Editing a minibinder against a bacterial PIN domain

The target was a bacterial PIN domain-containing protein.

Target sequence: MRLLLDTHAFLWFVDGSDELSHAARNLIEDPGNQRLLSVASLWEMAIKVSIGKLKLAISFTELVEREIRGNAIGLLAIRPNHLDELAKLPFHHRDPFDRMIVAQGLTENIPIISRDKAFESYSAKVLWQDEAKPR

Starting binder: QFDLSYDQLIAAFLYAMQLARTNEEARQIAEQFIVQLKEYLEKNKDLDEDSREDIEEWIEDLEEMLKKN

Every structure and effect described here came from computation, and none was confirmed by experiment.

We began with A11G, D54S and E64L together, and this variant was predicted to outbind the starting design, so it became the incumbent. The start had no reliable placement on the target. Now G11, in the binder's first helix, grazed the target's L83, L86 and M100. In the third helix, L64 rested against the target's I51, while S54 made no lasting contact. Leucine suits an isoleucine neighbour better than glutamate does, but the three edits shared the credit.

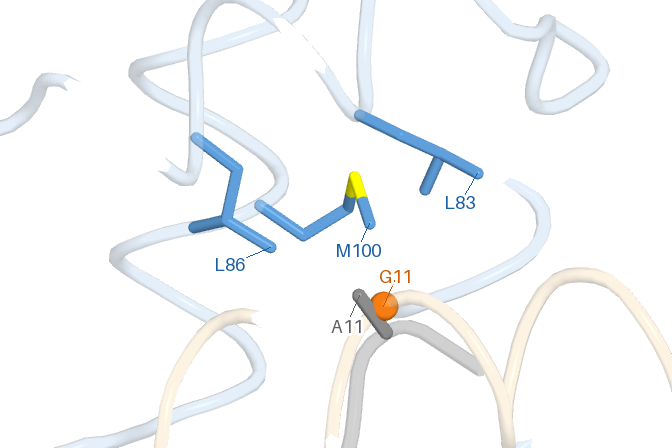
A11G beside the target's L83, L86 and M100, with the old side chain gray, the new one orange and target residues blue. Dashes in these pictures mark polar contacts in a single prediction; the description keeps to bonds found in a majority of the models.

With Q18E, the target was expected to associate far less readily than with the incumbent. The binder's Q18 had lain against the target's I78 and hydrogen-bonded to its backbone; with glutamate, the binder had no dependable placement at all. The two side chains are nearly the same shape, so the likely loss was the amide's ability to donate a hydrogen bond.

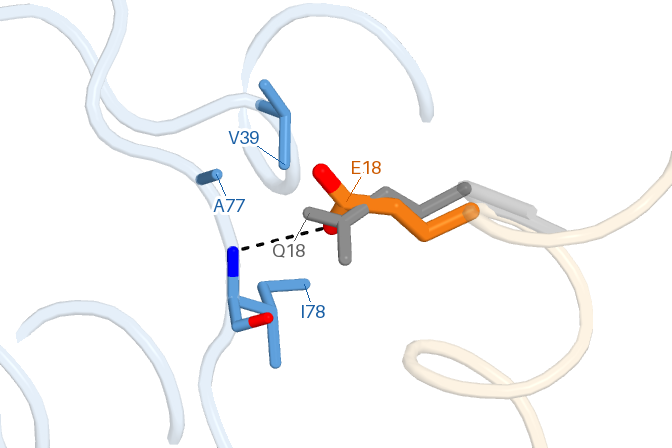
Q18E near the target's V39, A77 and I78.

The binder bearing M65W outperformed the incumbent in the prediction and replaced it. Methionine, in the third helix, had touched the target's I47, whereas tryptophan reached both I47 and W43. The broad ring probably covered more of this hydrophobic patch.

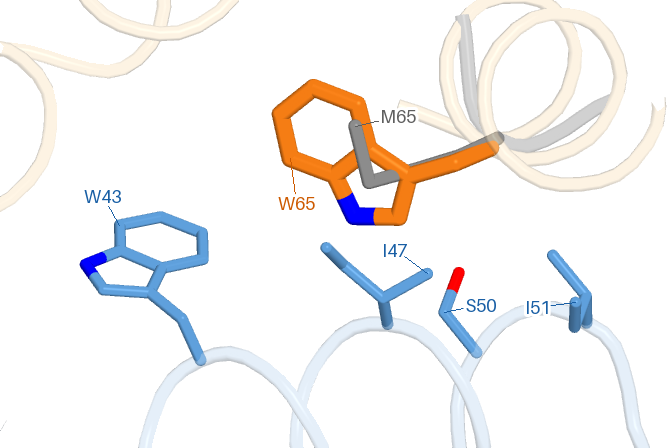
M65W with the target's W43, I47, S50 and I51.

With D50E, modelled binding stayed put, and the edit was not kept. Either acid at this third-helix position only brushed the target's R94, so the extra length apparently bought nothing.

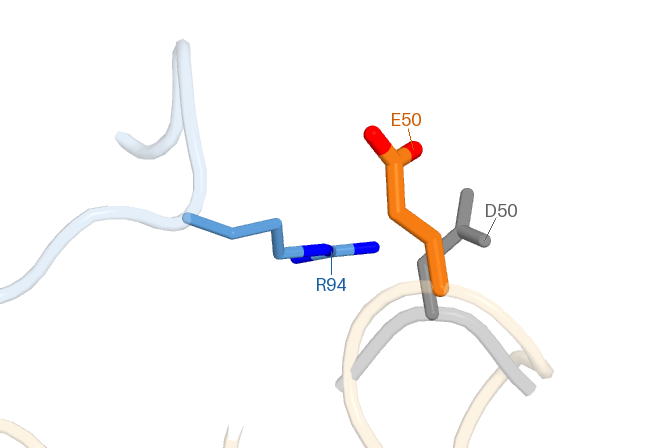
D50E and the target's R94.

For Y15L, the computed outcome was negative for binding. The binder's tyrosine had spread from the first helix across the target's I78, R79, P80 and L83, and leucine retained only I78. New contacts from the binder's Q18 and W58 did not make up the difference, which suggested that this surface needed the ring's breadth.

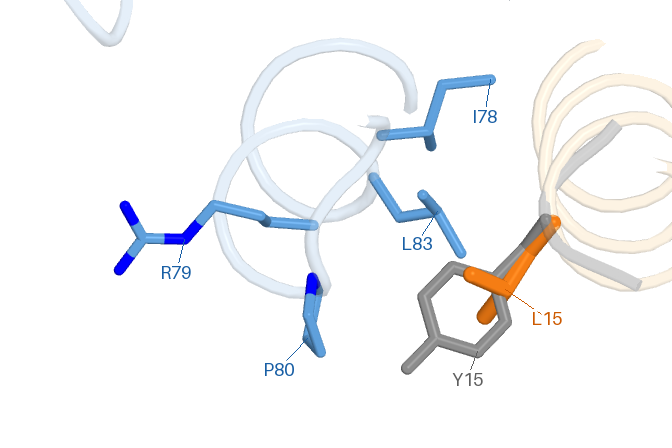
Y15L facing the target's I78, R79, P80 and L83.

The variant combining Y15E, L64V and K68G was predicted to fall far short of the incumbent. Of the tyrosine's partners on the target, glutamate kept only L83. V64 still met the target's I51, while G68 gave up lysine's faint contact with S50 and I51. Losing the ring again was a plausible cause, though the smaller valine and a helix-loosening glycine could have contributed.

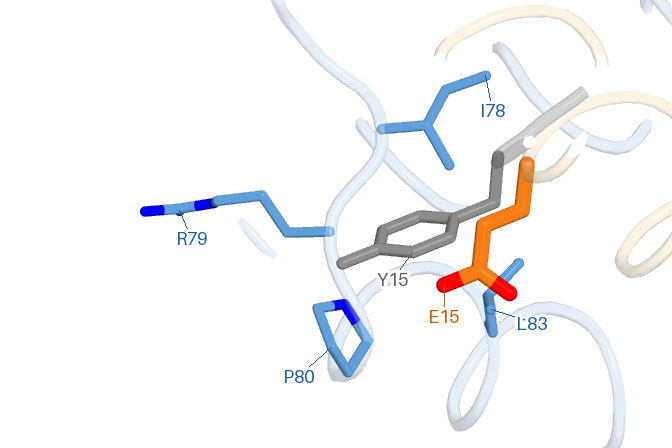
Y15E alongside the target's I78, R79, P80 and L83.

Next came L14N with D50V, which was expected to associate less readily than the incumbent. In the first helix, asparagine preserved leucine's contacts with the target's F97 and M100 and added a hydrogen bond to the backbone of P96. V50 lost the light touch on the target's R94. The binder's Y6 and I10 gained contacts too, so the loss was not obvious from contacts alone. Burying a polar amide among oily side chains may have cost more than it returned.

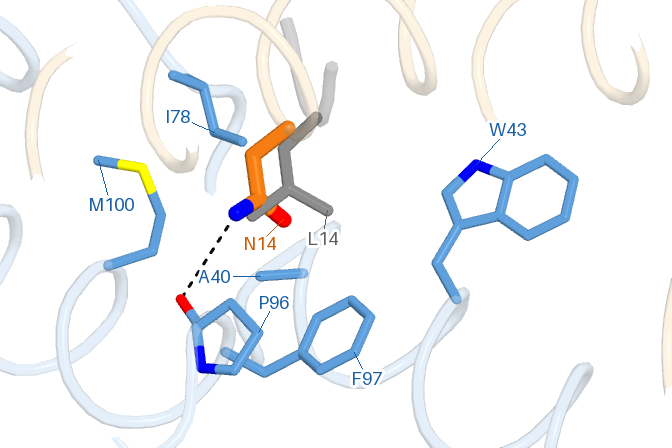
L14N among the target's A40, W43, I78, P96, F97 and M100.

The binder bearing A26H did better than the incumbent in the model and took its place. Alanine, in the second helix, had scarcely reached the target's W43, but histidine settled against it, plausibly because a ring offers the indole more surface. The binder's Q18 also picked up the target's V39 and A77.

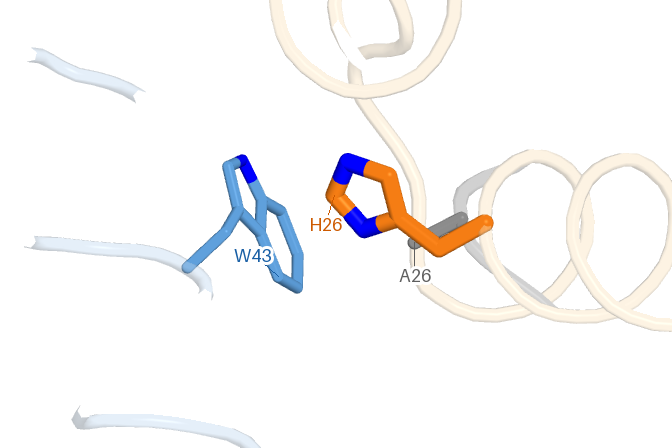
A26H beside the target's W43.

With S54L, predicted binding held about level, and serine stayed. Serine had skimmed the target's R94, while leucine pressed against R94 and D95. However, the binder's D50 lost its salt bridge to R94, so gain and loss may have cancelled.

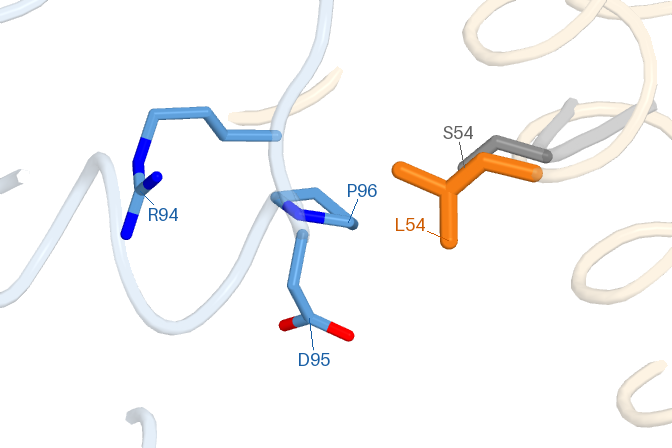
S54L near the target's R94, D95 and P96.

For G11A with D61E, the computed comparison with the incumbent was unfavourable. Alanine grazed the same target residues as glycine had. In the third helix, glutamate kept aspartate's contacts with the target's I51 and K53, including the salt bridge to K53. The binder's D50 lost its bridge to the target's R94, but the contacts at the edited positions offered no explanation.

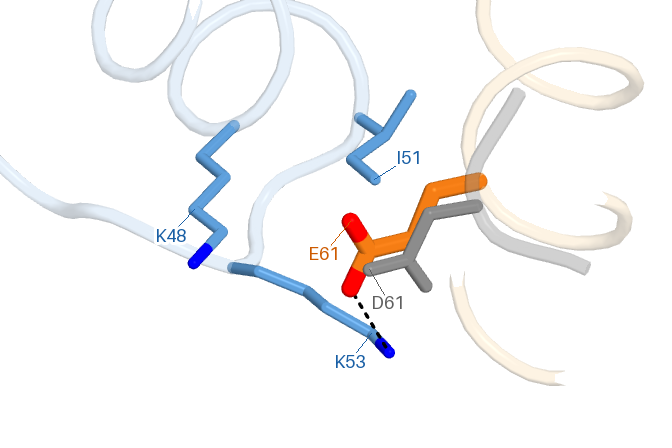
D61E with the target's K48, I51 and K53.

The variant carrying K43R and D61N was predicted to outbind the incumbent, and both edits went forward. The binder's position 43, in the second helix, had no persistent target contact before or after. N61 stayed against the target's I51 and K53, exchanging the salt bridge for a hydrogen bond, and the binder's W58 gained the target's E44 and K48. A neutral amide may sit more comfortably beside isoleucine, although neither edit was tested alone.

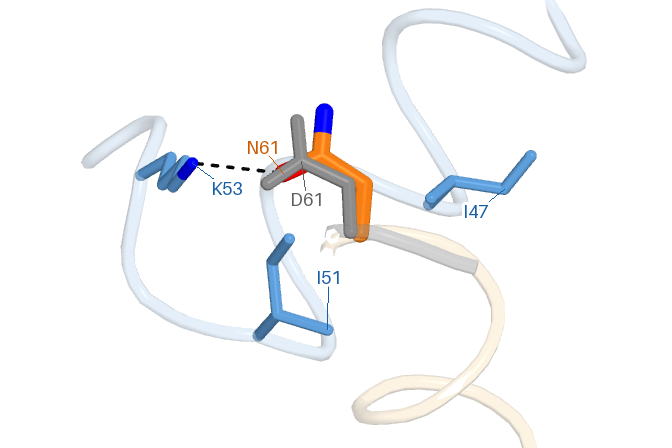
D61N next to the target's I47, I51 and K53.

With M17Q and N61S, the target was expected to associate far less readily, and the binder shifted position. Q17, in the first helix, still touched the target's W43, as methionine had. S61 left the target's I51 and K53 for I47 and a hydrogen bond to S50. The binder's L14 moved off F97 and M100 toward W43 and I78, and its Y15 lost R79. Either edit could have unsettled the fit.

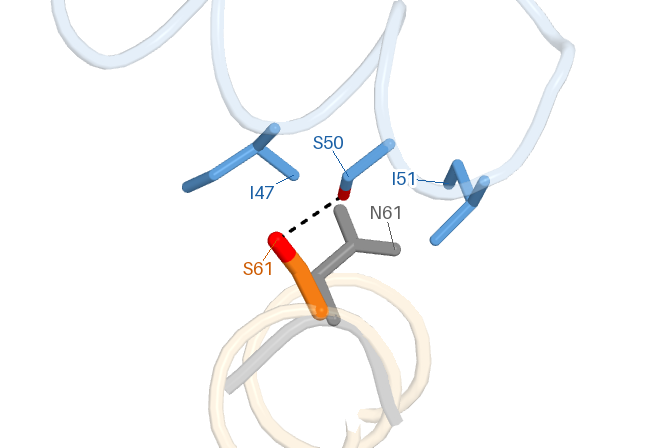
N61S with the target's I47, S50 and I51, the old binder overlaid on the new placement.

The binder bearing I10M and S51M outperformed the incumbent in the calculation and succeeded it. In the first helix, isoleucine had met the target's P96, and methionine extended to F97 as well. In the third, M51 lay against the target's F91, which serine had hardly reached. Long, flexible methionines fit well against aromatic rings, so either could have helped. Elsewhere, the binder's D7 and Q8 gained the target's R99 and A87, respectively, and its E53 formed a salt bridge with R94.

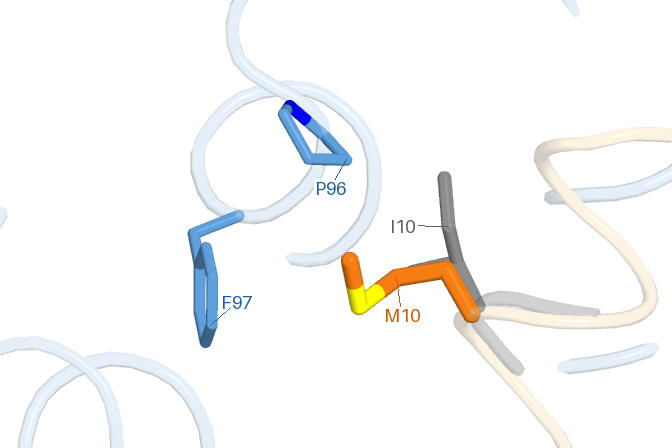
I10M facing the target's P96 and F97.

With Q18W and S54Q, modelled binding dropped sharply. Tryptophan kept the target's V39 and A77 but lost I78 and its backbone hydrogen bond. The binder's S54 had by then formed a hydrogen bond to the backbone of the target's R94, which glutamine also lost, merely skimming R94, D95 and P96. The binder's E53 and E57 both lost salt bridges to R94, though E57 found the target's K53. The result fitted the earlier hint that position 18 needed its amide, but either edit could have been responsible.

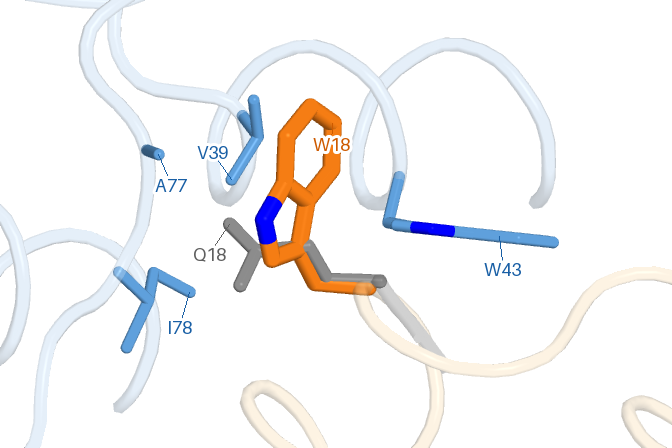
Q18W amid the target's V39, W43, A77 and I78.

For H26R with M51E, the computed outcome was roughly flat, so the incumbent stayed. R26 still lay on the target's W43, and E51 on F91. The binder's L14 gained the target's I78, while its Q18 lost V39 and A77. Arginine's flat, positive tip can stack on an indole, so it may have stood in for histidine, unless the two edits offset each other.

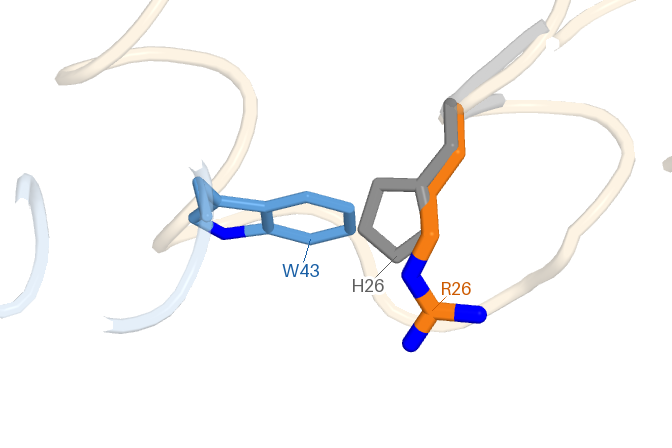
H26R against the target's W43.

The variant with H26D was predicted to bind far more weakly than the incumbent. Aspartate still touched the target's W43, and the binder's W65 regained contact with it, so no missing contact explained the drop. A short, negative side chain was probably a poor partner for the electron-rich indole, which had accommodated histidine and, apparently, arginine.

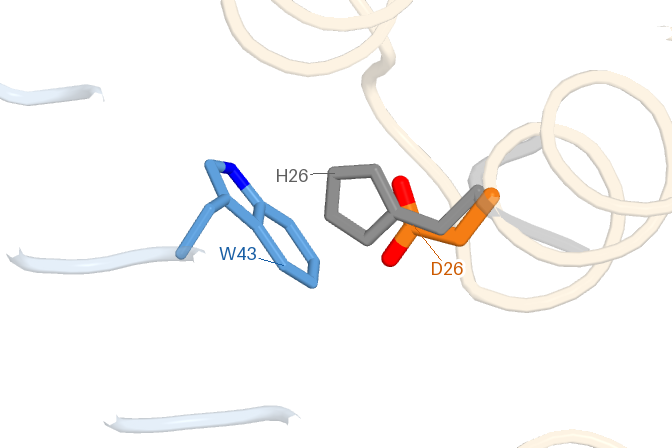
H26D and the target's W43.

The best design overall therefore carried I10M, A11G, A26H, K43R, S51M, D54S, D61N, E64L and M65W. Its modelled interface was confident, and it was predicted to bind far better than the start.

Final binder: QFDLSYDQLMGAFLYAMQLARTNEEHRQIAEQFIVQLKEYLERNKDLDEDMRESIEEWIENLELWLKKN

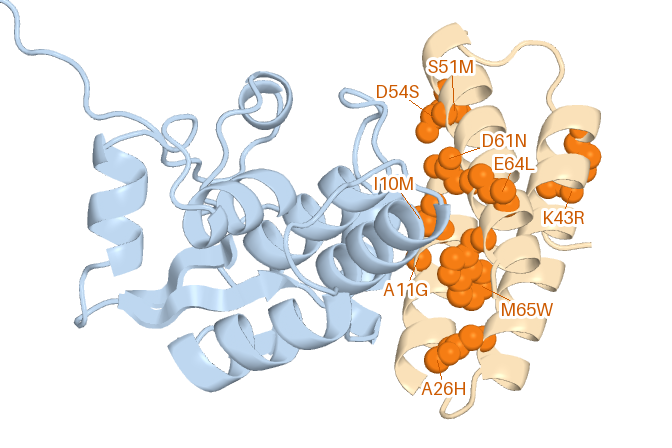
The whole final complex, with the target pale blue, the binder pale orange and side chains that differ from the start as orange spheres.

So what did this target want? On the binder's first helix, the predictions favoured a broad aromatic at 15 across the target's I78, R79, P80 and L83, and glutamine at 18 bonded to the backbone of I78. With less certainty, they favoured hydrophobic side chains at 10 and 14 against the target's P96, F97 and M100, and glycine at 11. The target's W43 was met by the binder's M17 and, from the second helix, by histidine at 26, where arginine seemed tolerable.

On the third helix, the predictions favoured tryptophan at 65 against the target's I47, alongside the unedited W58. Leucine at 64 and asparagine at 61, by the target's I51 and K53, came only with combined edits, as did methionine at 51 on F91. The binder's acids at 7, 53 and 57 paired with the target's R99 and R94, and serine at 54 bonded to the backbone of R94. Acids were not welcome everywhere, though: the predictions argued most clearly against them at binder positions 18 and 26, and against giving up the ring at 15.